# Nanobody design against a bacterial Imm33-like domain-containing protein

Target sequence: MQDQQRAVCLQVGAPNVGCNLHQKVGISRNVKEGLRPLNGLRIQPEGDTTGWYIWAGEVFFEASDFFVPLHVVHLADWAPLVIPYLGLPPGWRFLLTEHYEDVWEDRELLKQVEKDLFRSVR

Starting nanobody (VHH), numbered sequentially like the target: QVQLVESGGGLVQAGGSLRLSCAASGIIFRDNAMAWYRQDPGKQRALVARIKVHGRTDYDDSVKGRFTISRDNAKNTVHLQMNSLKPEDTAVYYCNAFDIYTGVDYWGQGTQVTVSS

Predicted structure:
């Protein structure tokens, strides 16, 4: 886990900030259904969150119940593909399938973010 | 109707340059990772360069520092600038589009690049 996360961060030129197994991500239920692509974005962590929000498909909905909380330790059951990317810092995003990977910085995520959908995880 | 039309191939002396272009129609260009592949006789097509939806690029080791892939989402085009060409770069080059949501690949007809010594 840590070696893979270090490798991804090095590959894209990002600092590896880690991801605590006992903290939470926000994750949509359609991820467990095996739908693709898997999207992730990381905002500044708050409380018991890692700041990661993960969904399947092109877009997410801004409904307050779209993301549900999941401890990082359980992510392998839902989406093992995302685990190598979890060390990326706030402001980073990924889009993944079994055959496609994109990882990029989105500095708009570092601006003040106040969205109801993120509150349900906190 | 999806079309990928390559241009810019031809004959060039070693050390020279070519710029390949690929014009795409019938796809949602911004949803596609674009790439150039080459095919040697009797082999499968091999990746030369890819440019992803968010601009990240990947290159085969043999072309790093010599080739540059770029895309223009406004014109629905992808380009391969090929510098410092070598005889071993001789091949048919294919434009590829990969739709990141459907997982479908699209291919052009190919353009011949021939590098003489």
């Amino acid at each position: 886990m840590q070696d893979q996360q270090r490798a991804v961060c090095l590959q894209v030129g990002a600092p590896n900030v880690g991801c605590n197994l006992h903290q939470k991500v926000g994750i949509s239920r359609n991820v467990k259904e095996g739908l693709r692509p898997l999207n992730g974005l990381r905002i500044q962590p708050e409380g018991d969150t890692t700041g990661w929000y993960i969904w399947a498909g092109e877009v997410f909905f801004e409904a307050s119940d779209f993301f549900v909380p999941l401890h990082v330790v359980h992510l392998a059951d839902w989406a093992p593909l995302v685990i190598p990317y979890l060390g990326l810092p706030p402001g980073w995003r990924f889009l993944l399938t079994e055959h496609y990977e994109d990882v990029w910085e989105d500095r708009e995520l570092l601006k003040q973010v106040e969205k109801d959908l993120f509150r349900s995880v906190r | 109707q999806v079309q990928l039309v390559e241009s810019g191939g031809g004959l060039v002396q070693a050390g020279g340059s070519l710029r390949l272009s690929c014009a795409a129609s019938g796809i949602i260009f911004r949803d596609n990772a674009m790439a150039w592949y080459r095919q040697d006789p009797g082999k499968q097509r091999a990746l030369v360069a890819r440019i992803k939806v968010h601009g990240r690029t990947d290159y085969d080791d043999s072309v790093k520092g010599r080739f540059t892939i770029s895309r223009d989402n406004a014109k629905n085009t992808v380009h391969l600038q090929m510098n410092s060409l070598k005889p071993e770069d001789t091949a048919v080059y294919y434009c590829n589009a990969f739709d990141i949501y459907t997982g479908v690949d699209y291919w052009g007809q190919g353009t011949q690049v021939t590098v003489s010594s």

All structures, and every gain, loss or tie in binding described here, are computed rather than measured.

## Arg56Lys

For the Arg56Lys mutant, predicted binding strength falls below that of the starting design, which remains the reference. In CDR2, Arg56 forms a salt bridge with target Glu101. Lysine keeps the charge, yet the mutant cannot be placed reliably, suggesting that arginine's reach or broad guanidinium group matters too.

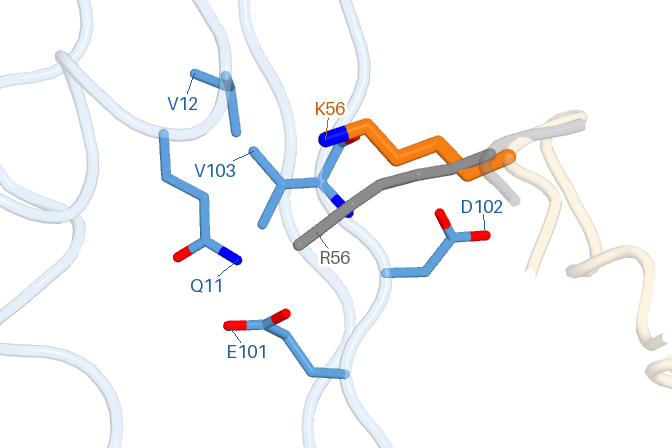
Arg56Lys near target Glu101 and Asp102, with the old side chain gray, the new one orange and target residues blue. Only one of the repeated predictions is pictured each time, with dashes for its possible hydrogen bonds; the description keeps to bonds found in a majority of the models.

## Lys52His and His54Trp

Carrying Lys52His and His54Trp in CDR2, the binder is predicted to bind about as well as the reference, which is retained. His52 hydrogen-bonds to target Tyr100 but lacks the lysine's salt bridge to target Glu101. Trp54 gives up the histidine's hydrogen bonds to target Asp102 and only grazes target Arg93.

The pose shifts: binder Arg56 switches to target Asp102, and the backbone of binder Ile100 bonds to target Thr97. These gains may offset the losses.

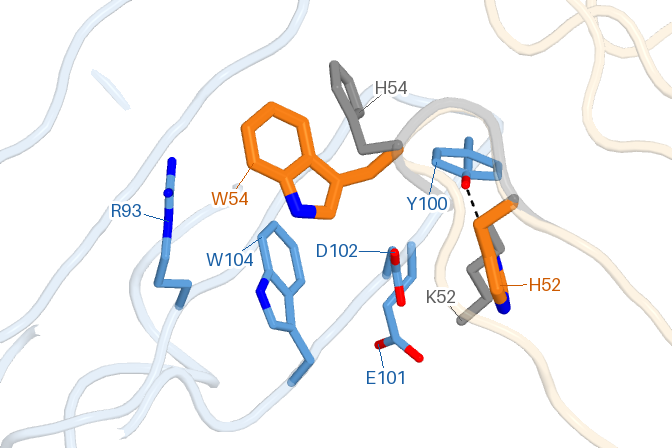
Lys52His and His54Trp near target Arg93, Tyr100 and Asp102, with the old binder overlaid on the new pose.

## Ala33His and Tyr101Thr

The Ala33His/Tyr101Thr mutant is dropped, with much weaker predicted binding. In the reference, Ala33 of CDR1 sits against target Tyr100, and Tyr101 of CDR3 lies against target Pro37 and Glu58. No dependable pose emerges. Histidine may crowd the alanine's space, or threonine may be too small to replace a ring.

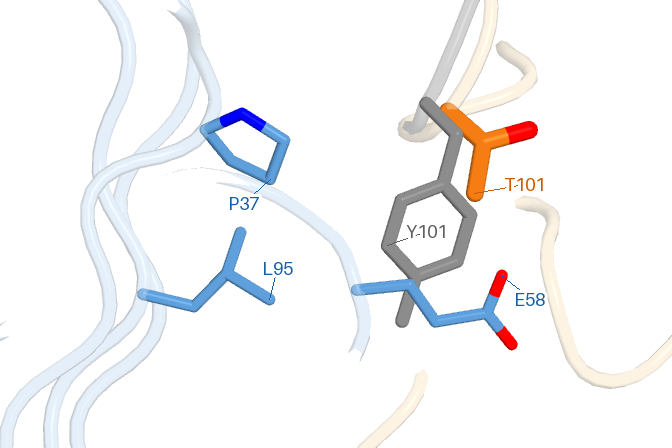
Tyr101Thr near target Pro37, Glu58 and Leu95, overlaid on the earlier pose.

## His54Ile and Ile100Phe

Once His54Ile and Ile100Phe are made, the predicted interaction weakens. Isoleucine cannot make the side-chain hydrogen bond from His54 to target Asp102, and phenylalanine adds bulk where Ile100 of CDR3 meets target Leu95 and Tyr100. The mutant's placement is uncertain, and either change could be responsible.

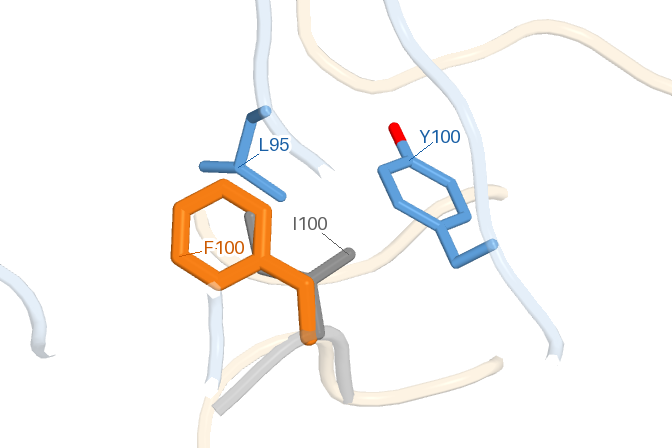
Ile100Phe near target Leu95 and Tyr100, overlaid on the earlier pose.

## Lys52Tyr, Ile100Val and Tyr101Phe

With Lys52Tyr, Ile100Val and Tyr101Phe, predicted binding strength shrinks sharply. The mutations remove the charge that pairs with target Glu101, shorten the side chain against target Leu95 and Tyr100, and take a hydroxyl off the ring beside target Pro37. Without a trustworthy pose, their effects cannot be separated.

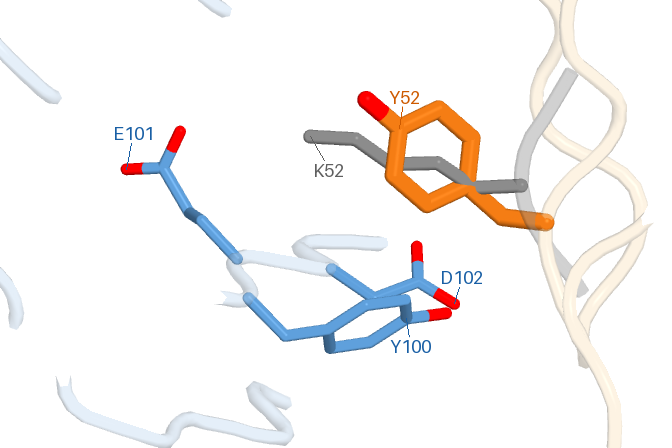
Lys52Tyr near target Tyr100, Glu101 and Asp102.

## Arg56Phe

Carrying Arg56Phe, the binder forms a weaker predicted interaction than the reference and has no well-defined pose. Phenylalanine cannot form the salt bridge to target Glu101. Since lysine also falls short, this position seems to need more than bulk or charge alone.

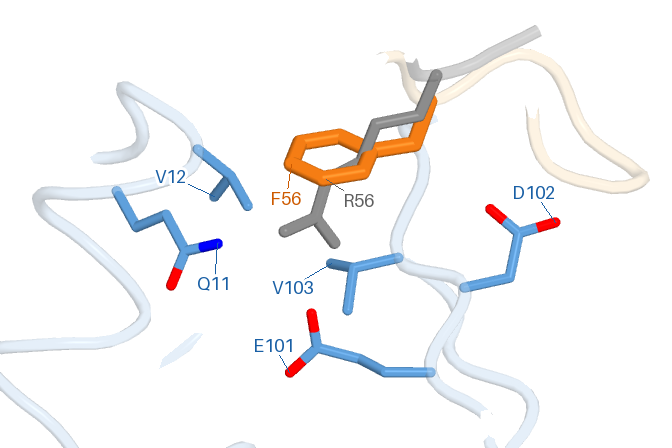
Arg56Phe near target Glu101 and Asp102.

## Val53Ile and Tyr101Phe

The Val53Ile/Tyr101Phe mutant is a keeper: it is predicted to bind better and becomes the reference. In CDR2, Ile53 preserves the valine's backbone hydrogen bond to target Tyr100 and adds packing against that residue and target Leu95. Phe101 stays on target Pro37 but exchanges Glu58 for Arg36 and Thr97.

The pose shifts, so that binder Lys52 gains a salt bridge to target Asp102, while binder His54 trades its hydrogen bonds there for one to target Glu58. Fuller nonpolar packing may explain the gain, though neither mutation is tested alone.

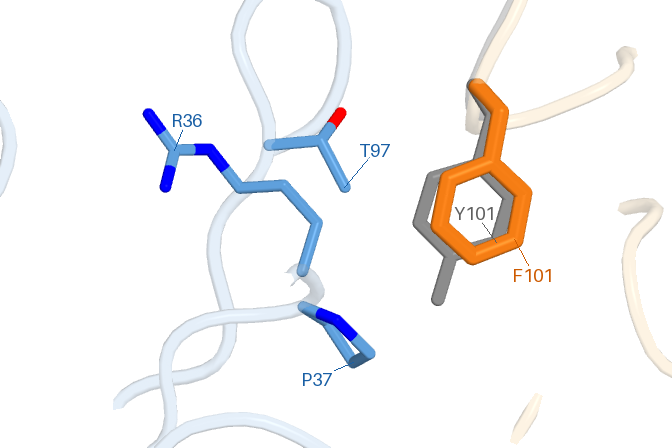
Tyr101Phe near target Arg36, Pro37 and Thr97, with the old binder overlaid on the new pose.

## Ile53Val and His54Arg

Once Ile53Val and His54Arg are made, the predicted interaction is badly undermined, and no reliable pose remains. Valine removes the methyl group that extends Ile53 toward target Leu95 and Tyr100. Arginine puts a long, charged side chain where His54 touches target Leu95, a plausible mismatch despite the acidic target Glu58 nearby.

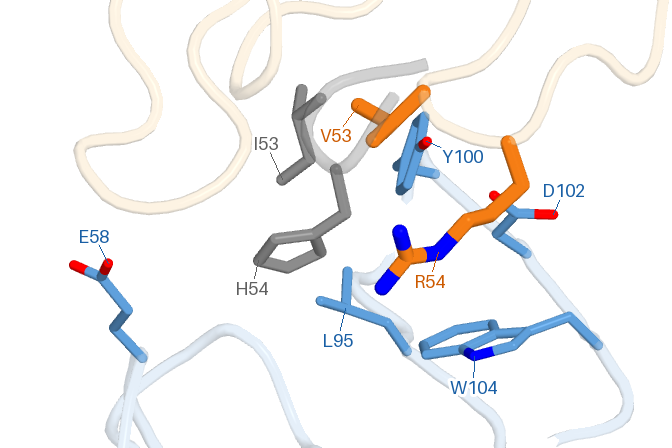
Ile53Val and His54Arg near target Glu58, Leu95 and Tyr100.

## Lys52Tyr, Ile53Val and His54Arg

For the Lys52Tyr/Ile53Val/His54Arg mutant, predicted strength again falls far below the reference, with no credible placement. Tyrosine cannot replace the salt bridge from Lys52 to target Asp102. The other two mutations already fare poorly together, so this shows only that tyrosine does not rescue them.

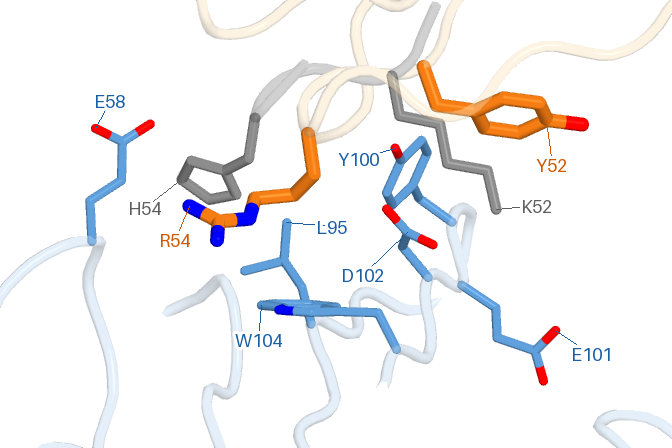
Lys52Tyr and His54Arg near target Glu58, Leu95, Tyr100 and Asp102.

## Ile28Thr, Phe98Met and Thr102Ser

Carrying Ile28Thr, Phe98Met and Thr102Ser, the binder forms a stronger predicted interaction and becomes the reference. Position 28 in CDR1 has no lasting target contact either way. In CDR3, Phe98 rests against target His99, whereas Met98 only brushes it and target Tyr100. Ser102, like the threonine, just reaches target His99. These contacts do not explain the gain or single out a mutation.

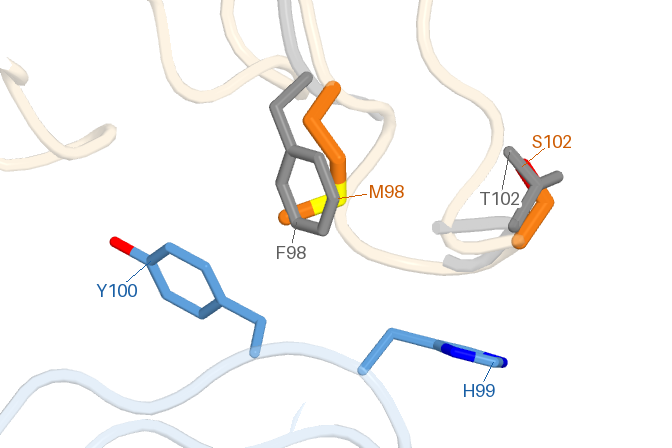
Phe98Met and Thr102Ser near target His99 and Tyr100.

## Asp31Ser, Arg56Thr and Met98Tyr

The Asp31Ser/Arg56Thr/Met98Tyr mutant is dropped, as its predicted binding is far worse. Ser31 in CDR1 removes a negative charge near target Glu58, and Tyr98 settles against target Tyr100, both seemingly helpful. However, Thr56 offers only a hydrogen bond where arginine forms a salt bridge with target Asp102, and binder Ile100 loses its backbone bond to target Thr97. Losing arginine is a likely contributor, given the other mutants at 56.

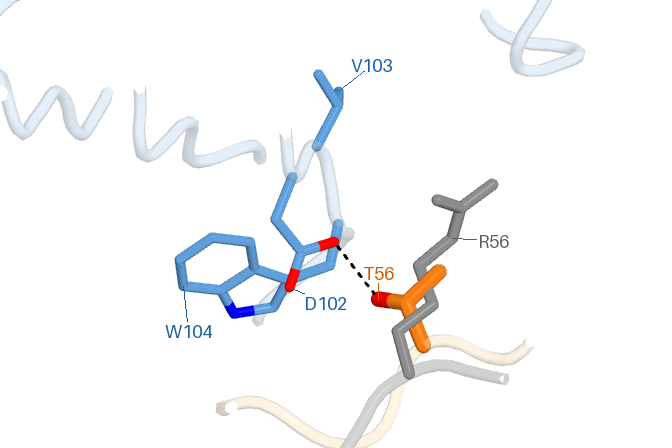
Arg56Thr near target Asp102, Val103 and Trp104.

## Ile53Val and Ile100Val

Once Ile53Val and Ile100Val are made, the predicted interaction weakens. Val53 retains the backbone bond to target Tyr100 but loses the packing against it and target Leu95. Val100 touches both but lacks the backbone bond to target Thr97.

In the shifted pose, binder Lys52 regains target Glu101, but binder Arg56 loses its salt bridge and Phe101 leaves target Arg36 and Thr97. The longer isoleucines may together hold the loops in the more favorable arrangement.

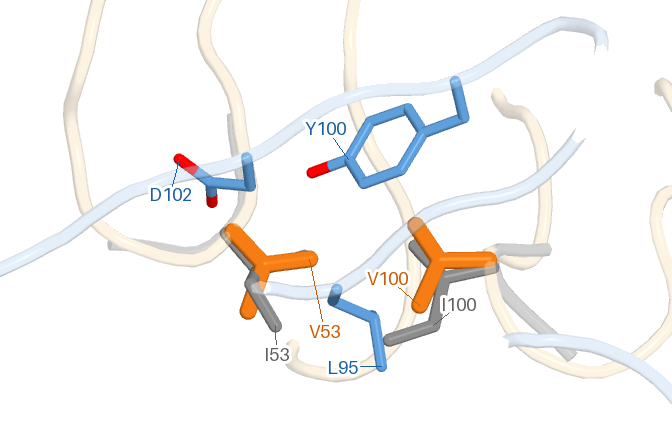
Ile53Val and Ile100Val near target Leu95 and Tyr100, with the old binder overlaid on the new pose.

## His54Leu

For the His54Leu mutant, predicted binding strength grows, making it the new reference. His54 at this stage contacts target Leu95, while Leu54 spans both Leu95 and target Trp104. A nonpolar side chain of this shape appears to suit these hydrophobic strand residues, and here the gain belongs to a single mutation.

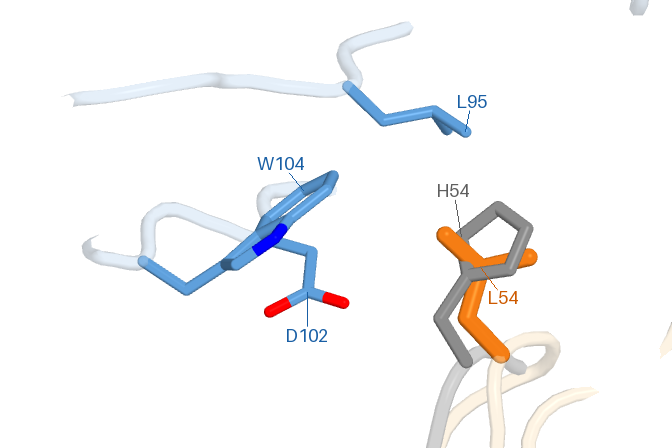
His54Leu near target Leu95, Asp102 and Trp104.

## Ile100Leu

Carrying Ile100Leu, the binder forms a weaker predicted interaction than the reference. Leucine keeps the backbone bond to target Thr97 and the packing against Thr97 and target Tyr100. The losses lie elsewhere: binder Lys52 leaves target Tyr100, Phe101 leaves target Thr97, and Ser102 loses a backbone bond to target His99. Isoleucine's branching close to the backbone may help position its neighbors.

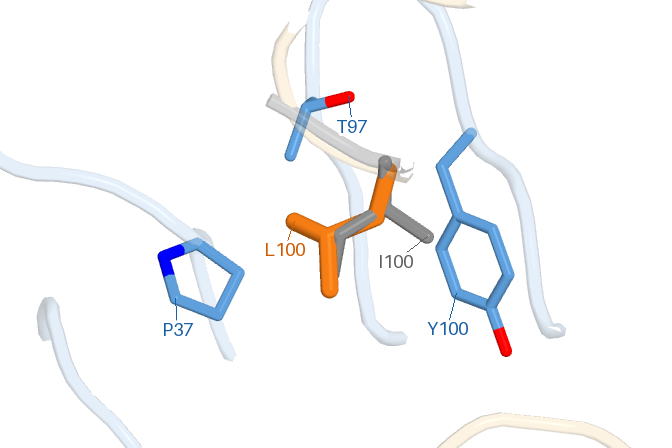
Ile100Leu near target Pro37, Thr97 and Tyr100.

## Ile100Leu and Gly103Leu

The Ile100Leu/Gly103Leu mutant is dropped, with much poorer predicted binding. Gly103 in CDR3 only skims target His99, whereas Leu103 lies against target Arg36 and Thr97, which binder Phe101 vacates. Leu100 loses the backbone bond to Thr97. The decline exceeds that of Ile100Leu alone, suggesting that bulk at 103 displaces useful contacts.

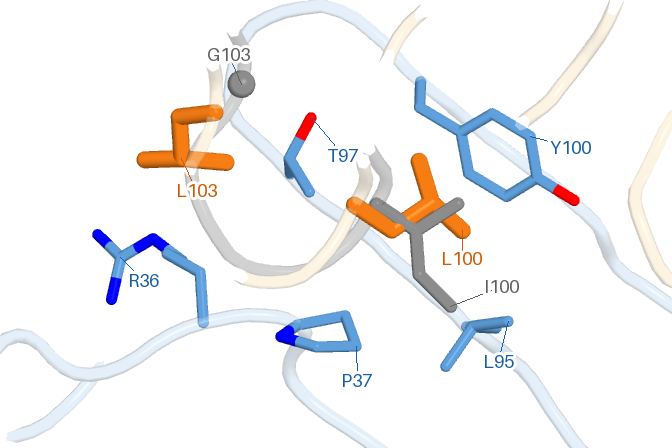
Ile100Leu and Gly103Leu near target Arg36, Pro37, Thr97 and Tyr100, with the old binder overlaid on the new pose.

## Ser102Thr

Once Ser102Thr is made, the predicted interaction is essentially preserved, and the reference keeps serine. Both residues hydrogen-bond to target His99 through their backbone, which probably explains why the extra methyl group matters little.

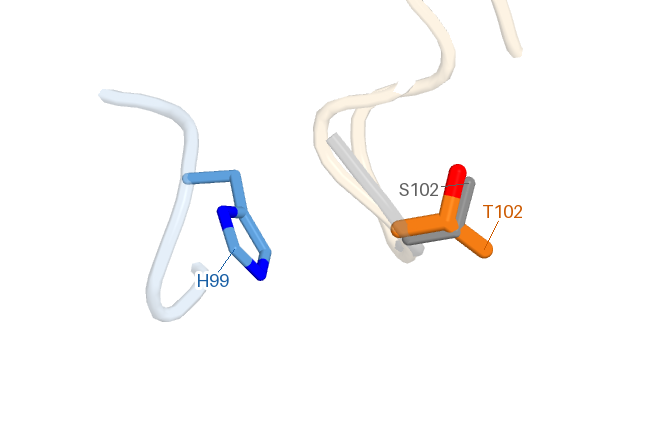
Ser102Thr near target His99.

## Leu54Val

For the Leu54Val mutant, predicted strength shrinks. Valine makes only glancing contact with target Leu95 and Trp104, and binder Ser102 loses its bond to target His99. Being nonpolar is apparently insufficient without leucine's reach.

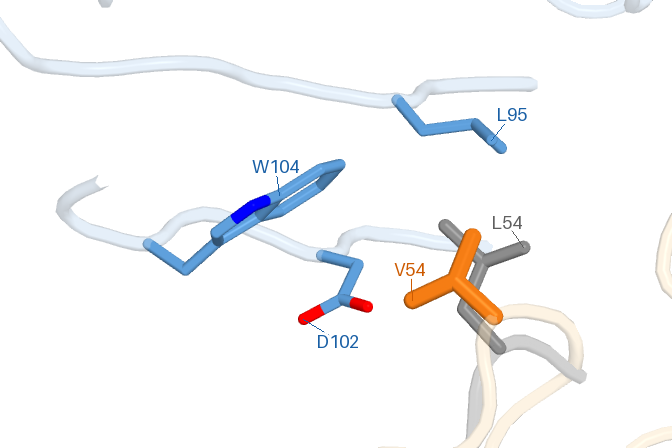
Leu54Val near target Leu95, Asp102 and Trp104.

## Lys52Met, Leu54Ile and Arg56Phe

Carrying Lys52Met, Leu54Ile and Arg56Phe, the binder is predicted to bind far more weakly than the reference and cannot be placed with confidence. Both charges that pair with target Asp102 are gone, and the side chain against target Leu95 and Trp104 changes shape. The lost salt bridges are a plausible cause, though no mutation is isolated here.

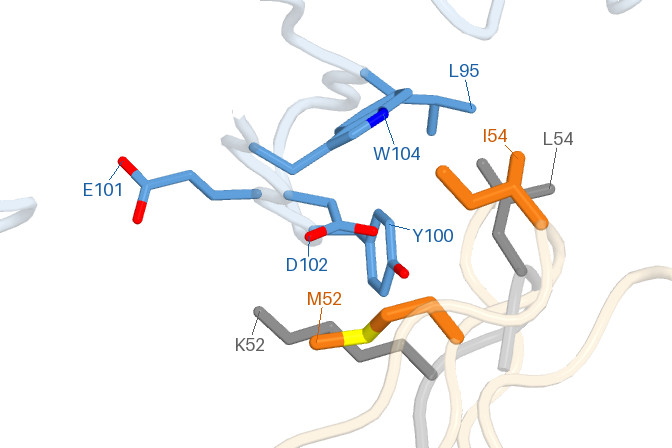
Lys52Met and Leu54Ile near target Leu95, Asp102 and Trp104.

## Final design

The best design overall is the reference established by His54Leu, which also carries Ile28Thr, Val53Ile, Phe98Met, Tyr101Phe and Thr102Ser. It is predicted to bind far better than the start, with a confidently modelled interface.

Final sequence: QVQLVESGGGLVQAGGSLRLSCAASGITFRDNAMAWYRQDPGKQRALVARIKILGRTDYDDSVKGRFTISRDNAKNTVHLQMNSLKPEDTAVYYCNAMDIFSGVDYWGQGTQVTVSS

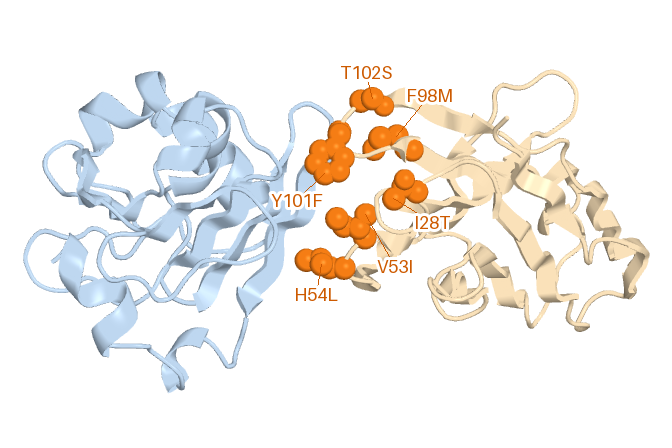
The final complex, with the target pale blue, the binder pale orange and side chains that differ from the start as orange spheres.

## What the target wants from a binder

In CDR2, the predictions favor positive charges flanking a nonpolar pair. Lys52 and Arg56 form salt bridges with target Asp102, and Lys52 also bonds to the backbone of target Glu101. Between them, Ile53 lies against target Tyr100 and bonds to it through the backbone, while Leu54 covers target Leu95 and Trp104.

In CDR3, they favor Ile100 against target Thr97 and Tyr100, with a backbone bond to Thr97, and the Phe101 ring against target Arg36, Pro37 and Thr97. Position 102 bonds to target His99 through its backbone and accepts serine or threonine.

The predictions argue against replacing Arg56, even with lysine, shortening the side chains at 53, 54 and 100, swapping Ile100 for leucine, or adding bulk at 103. The evidence at 52, 53, 101 and 103 comes only from combined mutations and is less certain.